# Shaping a nanobody against a DUF3562 protein

A tryptophan sits on a helix of the DUF3562 domain-containing protein from Cupriavidus, offering a broad aromatic ring amid a largely helical site of greasy and charged side chains. Our binder is a nanobody, with three binding loops, CDR1 to CDR3.

Target: MKHDSDEGRELEIRNVLINKWDPIGIKDVPEARDEYDSYIPAILELIERGADLDVLSSYLVWVEAERIGLPVRLAIAKEVANELLTHNRSH

Starting nanobody: QVQLQESGGGLVQAGGSLRLSCTVSGRDLDAVATGWFRQAAGKGREFVAAMEWFNDTTYHTDSVKGRFTISKDSAKNTMYLQMNSLKPEDTAVYYCAHSSRLRGLDRPETYDNWGQGTQVTVSS

Nothing here is measured in a lab: every structure is modelled, and every outcome is a computed judgement of the interface. Residues are numbered sequentially along each chain, not by an antibody scheme. Substitutions are always in the binder, and each round builds on the running best.

## Round 1

What are Y59L in CDR2 and S100V in CDR3 likely to do to binding?

Likely diminish it, and the variant has no reliable pose. The binder's Y59 only grazes target R49, and its S100 only grazes target P41, so the contacts do not explain the loss. The starting design stays.

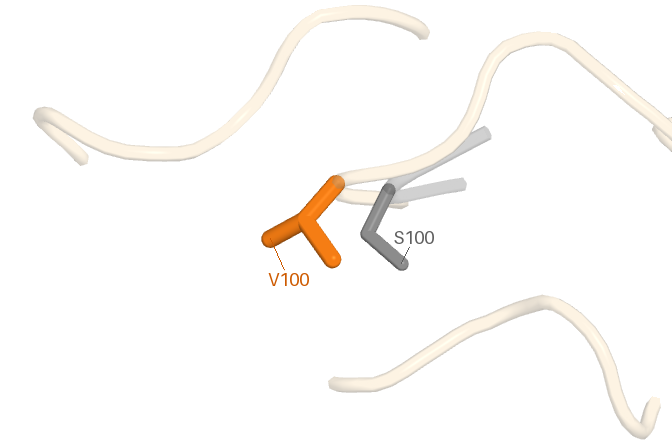
S100V, with no target residue close enough to draw; close-ups show old side chains in gray, new ones in orange and target residues in blue. The close-ups each come from a single predicted structure, whose polar contacts are dashed; a bond that most other predictions lack is treated as absent in the text.

## Round 2

Does the variant with R27D in CDR1 and E52M in CDR2 gain or lose predicted affinity?

It loses a great deal, and cannot be placed with confidence. The binder's R27 hydrogen-bonds to the backbone of target R67, and its E52 forms a salt bridge with target R49. Aspartate cannot donate that hydrogen bond and methionine has no charge, so either could be responsible.

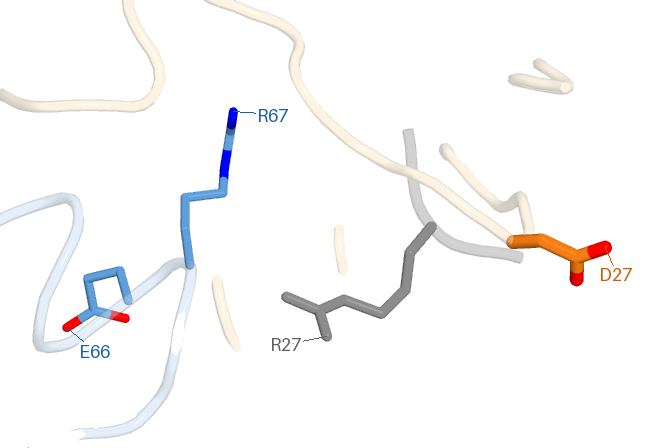
R27D, overlaid on the earlier pose, beside target E66 and R67.

## Round 3

Do D28E and L29V, both in CDR1, enhance predicted affinity over the running best?

No, it is sharply diminished, and the pose becomes uncertain. The binder's D28 merely brushes target R67, to which L29 makes a backbone hydrogen bond. Valine branches close to the backbone and might disturb that bond, though this is untested alone.

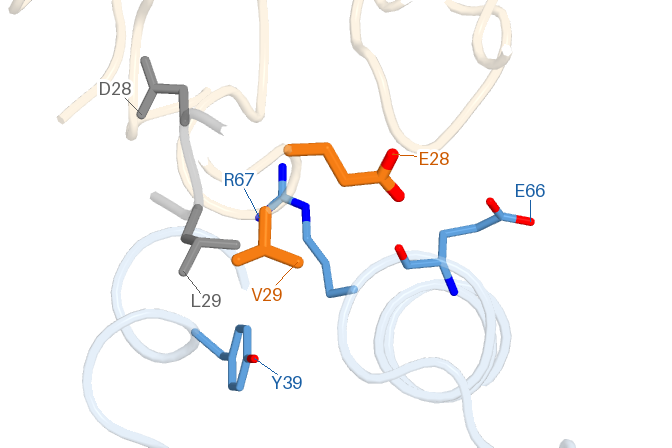
L29V and D28E, overlaid on the earlier pose, near target Y39, E66 and R67.

## Round 4

Do D30F in CDR1 and F54L in CDR2 do anything to modelled binding?

Yes, they weaken it greatly, leaving no convincing pose. The binder's F54 rests against target L46, V55, Y59 and W62, while its D30 skims target S38 and R67. Leucine may fit that hydrophobic patch poorly, or the new ring at position 30 may crowd a polar spot.

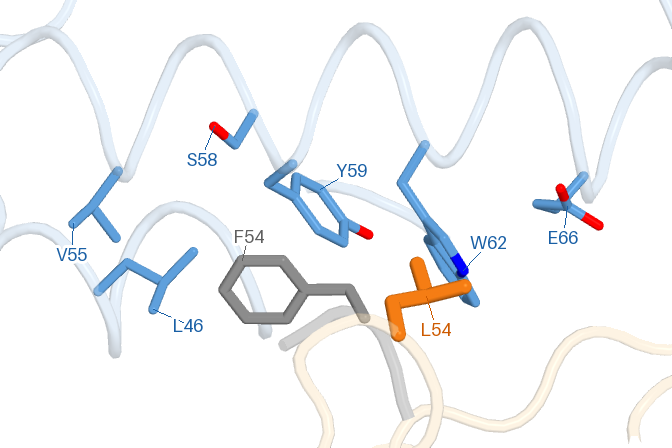
F54L, overlaid on the earlier pose, among target L46, V55, Y59 and W62.

## Round 5

Do L29Q in CDR1 and L102A in CDR3 make a better predicted binder?

No, a far worse one, with no dependable placement. The binder's L102 nestles against target A42, E45 and L46, and its backbone bonds to target R49. Alanine probably leaves that space underfilled, although glutamine could also upset position 29's backbone bond to target R67.

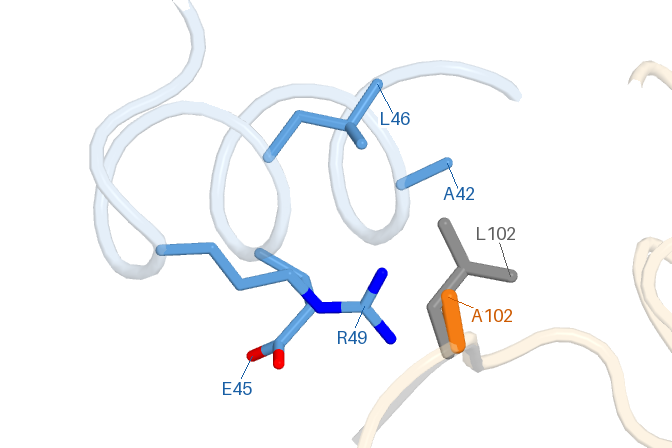
L102A, overlaid on the earlier pose, facing target A42, E45, L46 and R49.

## Round 6

Is predicted binding preserved, improved or reduced following L29R in CDR1 and W53L in CDR2?

Improved, and both substitutions carry forward. The binder's R29 trades the backbone bond to target R67 for a salt bridge with target E35, and L53 leans on target W62 as the tryptophan did. In CDR3, R101 now lies against target E45, and L102 swaps its packing on that glutamate for a backbone hydrogen bond. Neither substitution can be credited alone.

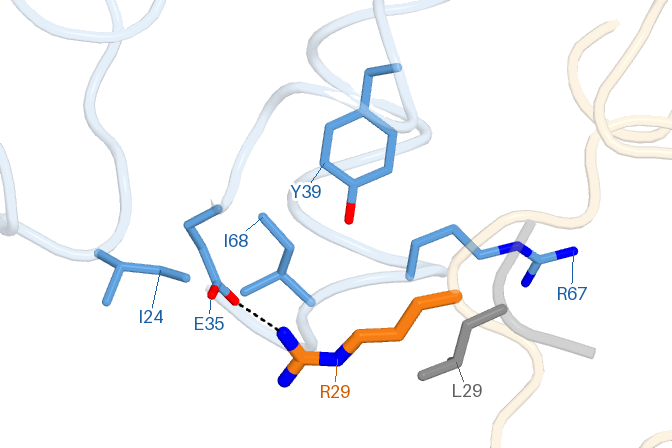
L29R near target E35, Y39, R67 and I68.

## Round 7

What are V32F in CDR1 and L102I in CDR3 likely to do to binding?

Likely diminish it severely, with no trustworthy pose remaining. The binder's V32 sits against target Y59 and W62, where phenylalanine may be too bulky. Isoleucine is as greasy as leucine, but its different branching may not suit target A42 and L46.

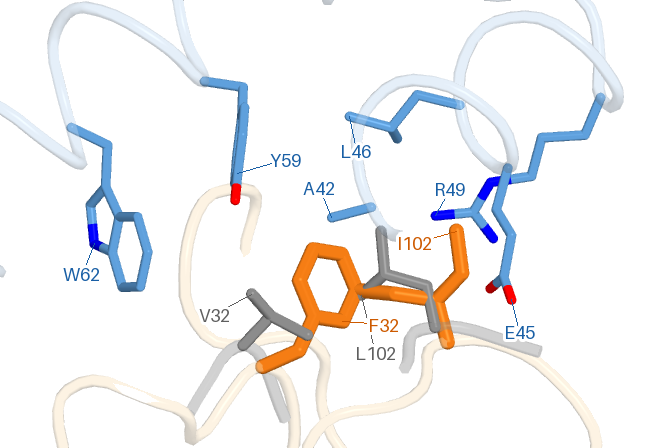
L102I and V32F with target A42, L46, Y59 and W62.

## Round 8

Does the variant with R29Q and D30H in CDR1 gain or lose predicted affinity?

Neither; it is about unchanged, and the running best stays. The binder's Q29 gives up the salt bridge to target E35 and only brushes target Y39 and R67, suggesting that the bridge is dispensable. H30 touches and hydrogen-bonds to target S38, as D30 does in the running best.

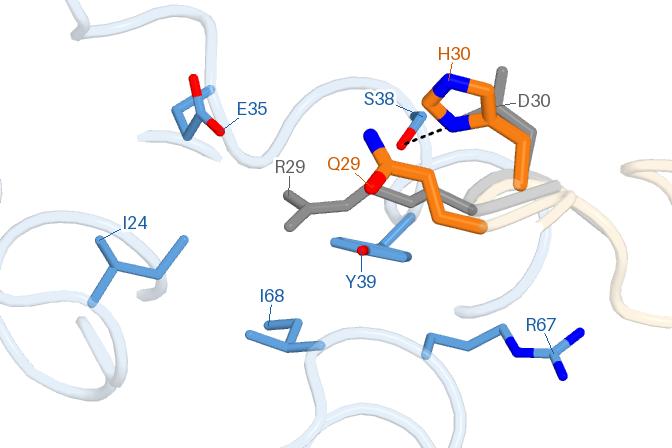
R29Q and D30H near target E35, S38, Y39 and R67.

## Round 9

Do R29P in CDR1 and E52I in CDR2 enhance predicted affinity over the running best?

No, it falls steeply, and the pose is in doubt. Both salt bridges, to target E35 and R49, are removed. Since round 8 tolerates losing the first, suspicion falls on losing the second, or on proline constraining the loop.

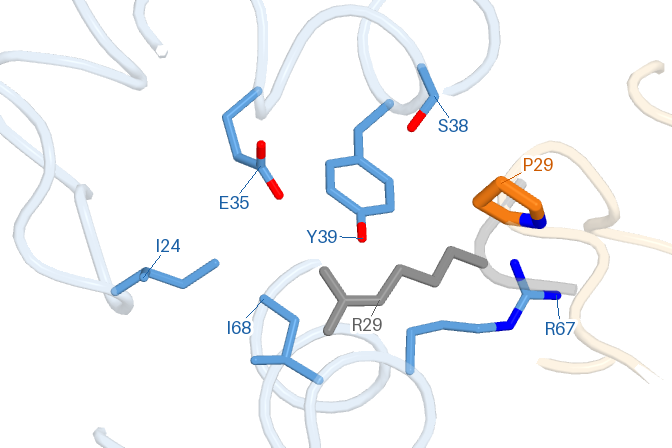
R29P near target E35, S38, Y39 and R67.

## Round 10

Do D30L in CDR1 and L102A in CDR3 do anything to modelled binding?

Yes, they weaken it badly, and no clear pose emerges. Leucine's side chain cannot hydrogen-bond to target S38, and alanine offers little to target A42 and L46. L102A has now accompanied a large drop with different partners, which implicates it without proving the case.

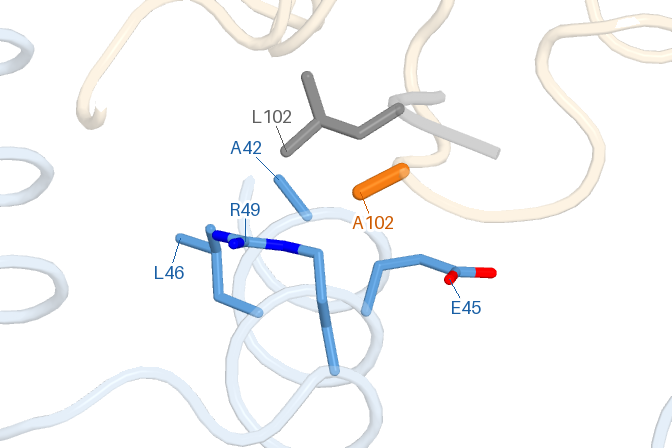
L102A facing target A42, E45, L46 and R49.

## Round 11

Do L53W and F54M, both in CDR2, make a better predicted binder?

No, a much worse one, which cannot be reliably placed. Before the change, the binder's L53 and F54 both lie on target W62, with F54 also reaching target L46, V55 and Y59. Restoring the bulky tryptophan beside a flexible methionine may spoil their joint fit.

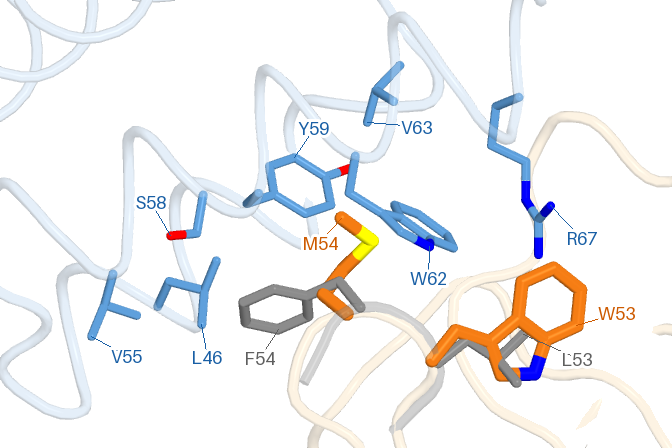
F54M and L53W, overlaid on the earlier pose, around target L46, V55, Y59 and W62.

## Round 12

Is predicted binding preserved, improved or reduced following D28G and R29N in CDR1?

Preserved, so the running best stays. The binder's G28 loses a faint touch on target R67, and N29 only grazes that residue instead of pairing with target E35. D30's hydrogen bond to target S38 also disappears, so these polar contacts seem individually inessential.

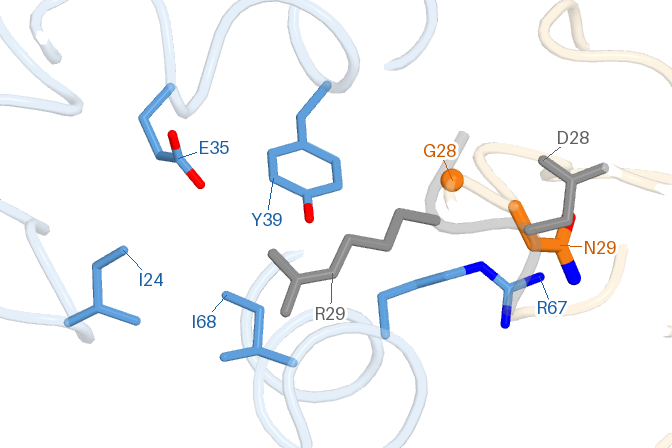
R29N and D28G near target E35, Y39 and R67.

## Round 13

What are V32M in CDR1 and S100Y in CDR3 likely to do to binding?

Likely diminish it greatly, leaving the pose unresolved. Methionine may be too long for the place the binder's V32 occupies beside target Y59 and W62. S100 has no lasting target contact, but a large tyrosine there could disturb CDR3.

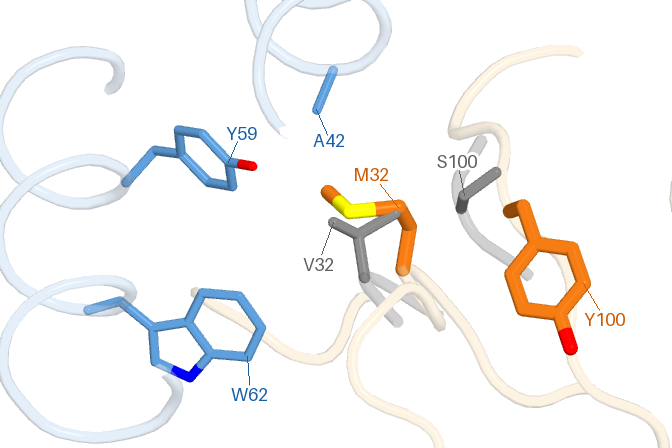
V32M and S100Y with target A42, Y59 and W62.

## Round 14

Does the variant with L53I in CDR2 and S100R in CDR3 gain or lose predicted affinity?

It loses a lot. The binder's I53 still meets target W62, and R100, like the serine, finds no stable partner. Elsewhere, D30 loses its hydrogen bond to target S38 and F54 leaves target V55. These modest changes do not readily explain so large a drop.

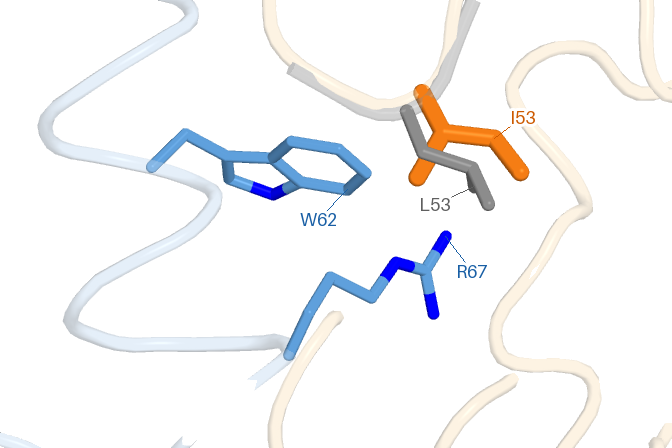
L53I beside target W62 and R67.

## Round 15

Do D30N in CDR1 and L102K in CDR3 enhance predicted affinity over the running best?

No, it is heavily diminished, with no credible pose. Asparagine could in principle keep the hydrogen bond to target S38. Lysine is the likelier problem, bringing a charge to where leucine meets the nonpolar target A42 and L46.

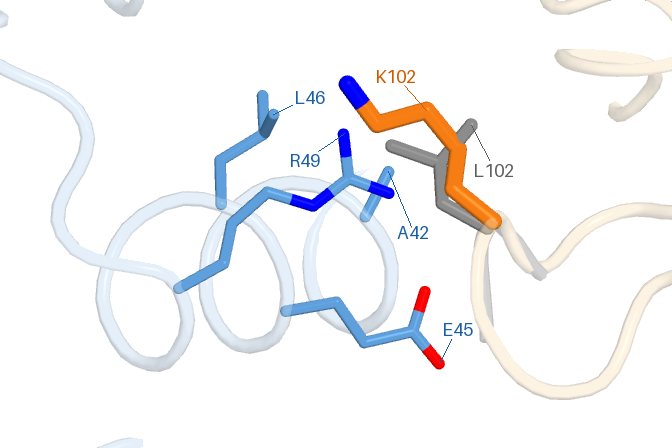
L102K, overlaid on the earlier pose, facing target A42, E45, L46 and R49.

## Round 16

Do V32N in CDR1 and D56G in CDR2 do anything to modelled binding?

Yes, they strengthen it, and both join the running best. Where valine lay against target Y59 and W62, the binder's N32 rests on that tyrosine and hydrogen-bonds to it. A compact polar side chain plausibly suits a ring bearing a hydroxyl. Position 56 has no persistent contact before or after, though glycine could help indirectly.

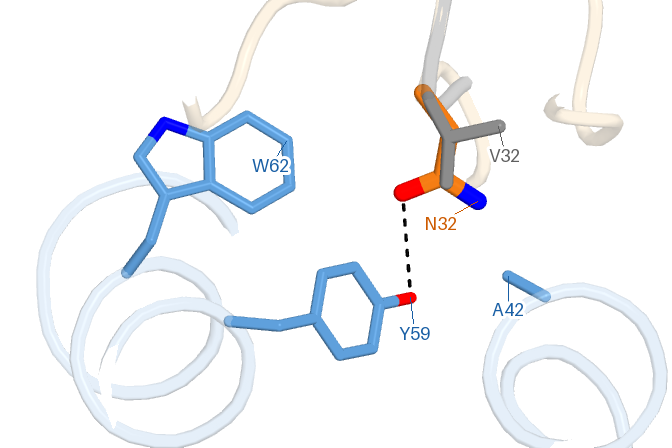
V32N with target A42, Y59 and W62.

## Round 17

Do D28N in CDR1 and F54M in CDR2 make a better predicted binder?

Yes, they do, and both are kept. The binder's N28 still just brushes target R67, while M54 keeps target Y59 and W62 but lets go of L46 and V55. CDR1 adjusts: R29 settles against target I68, D30 against target Y39, and A31 loses its backbone bond to target R67. F54M was also in round 11's large drop, so its effect apparently depends on the accompanying residues.

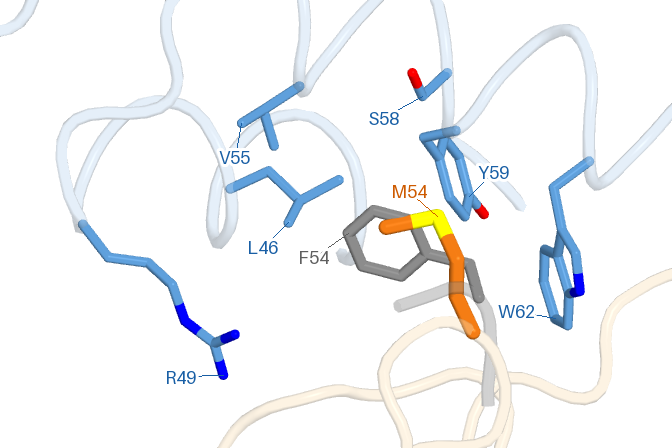
F54M among target L46, V55, Y59 and W62.

## Round 18

Is predicted binding preserved, improved or reduced following R27Y in CDR1 and L53R in CDR2?

Greatly reduced, and the placement becomes unreliable. In the running best, the binder's R27 hydrogen-bonds to the backbone of target E66, which a rigid tyrosine may not reach. Arginine at position 53 also replaces a compact hydrophobic contact on target W62 with a long, charged side chain.

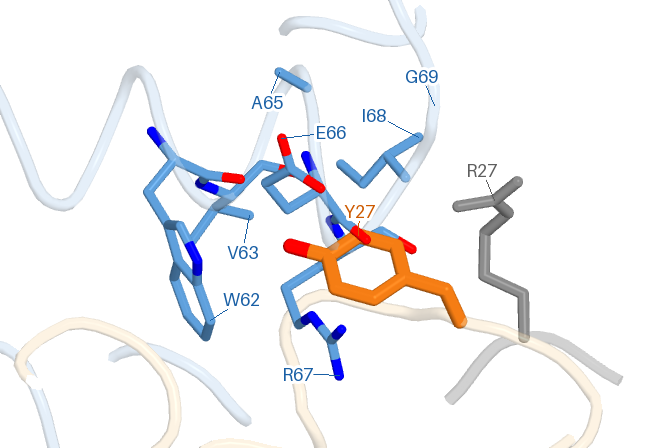
R27Y, overlaid on the earlier pose, near target A65, E66, R67 and I68.

## Round 19

What are R27K and D30E in CDR1 likely to do to binding?

Likely diminish it, although both charges are conserved. The binder's K27 only grazes target E66 and R67, without the backbone bond. E30 still touches target S38 but loses the hydrogen bond and the contact with target Y39, while R29 gains packing on target R67. Side-chain shape seems to matter here beyond charge.

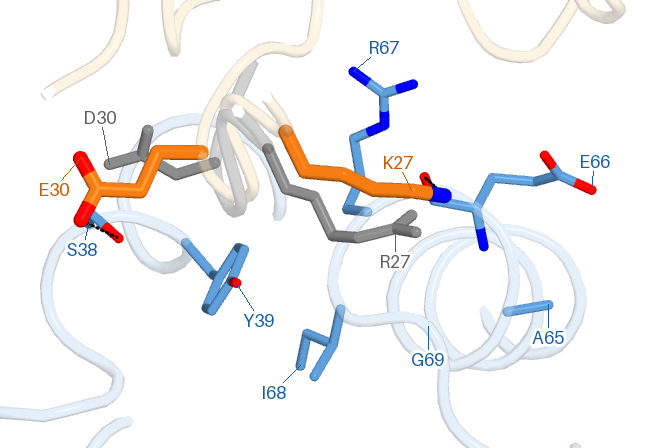
D30E and R27K near target S38, Y39, E66 and R67.

## What the target asks of a binder

The best design overall comes from round 17 and carries D28N, L29R, V32N, W53L, F54M and D56G. Its predicted binding is far better than the starting design's, and its modelled interface is confident.

Final nanobody: QVQLQESGGGLVQAGGSLRLSCTVSGRNRDANATGWFRQAAGKGREFVAAMELMNGTTYHTDSVKGRFTISKDSAKNTMYLQMNSLKPEDTAVYYCAHSSRLRGLDRPETYDNWGQGTQVTVSS

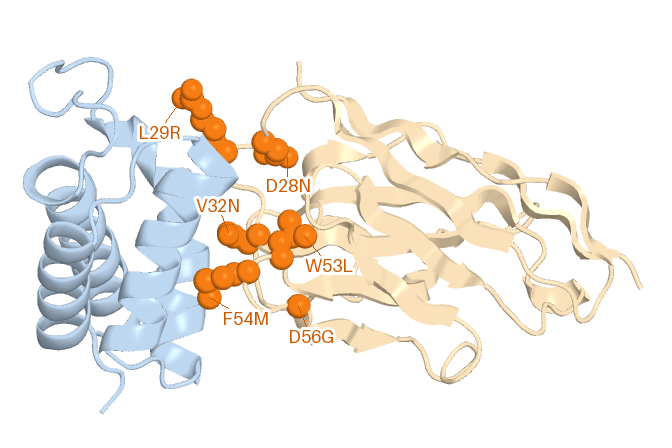
The final complex, with the target in pale blue, the binder in pale orange and side chains that differ from the start as orange spheres.

Because substitutions come in pairs, lessons about single positions are inferences. The predictions favor hydrophobic cover for the target's aromatic pair, with binder L53 on W62 and M54 on Y59 and W62. Beside them, they favor a compact, hydrogen-bonding N32 against target Y59, rather than phenylalanine or methionine.

On the neighbouring helix, they favor leucine at binder position 102, resting on target A42 and L46 while its backbone bonds to target E45 and R49. Complementary charges surround it: binder E52 pairs with target R49, R101 with E45, and R103 with E48.

In CDR1, they favor binder R27 reaching the backbone of target E66, and D30 against target S38 and Y39, though histidine is tolerated there in one pairing. Positions 28 and 29 are more forgiving; the final R29 lies on target I68 and makes a backbone bond to target Y39.

The predictions disfavor replacing binder L102 or R27, removing the charge of E52, putting greasy side chains at position 30, or enlarging S100. Even swaps as mild as leucine to isoleucine or arginine to lysine appear in variants predicted to bind less well.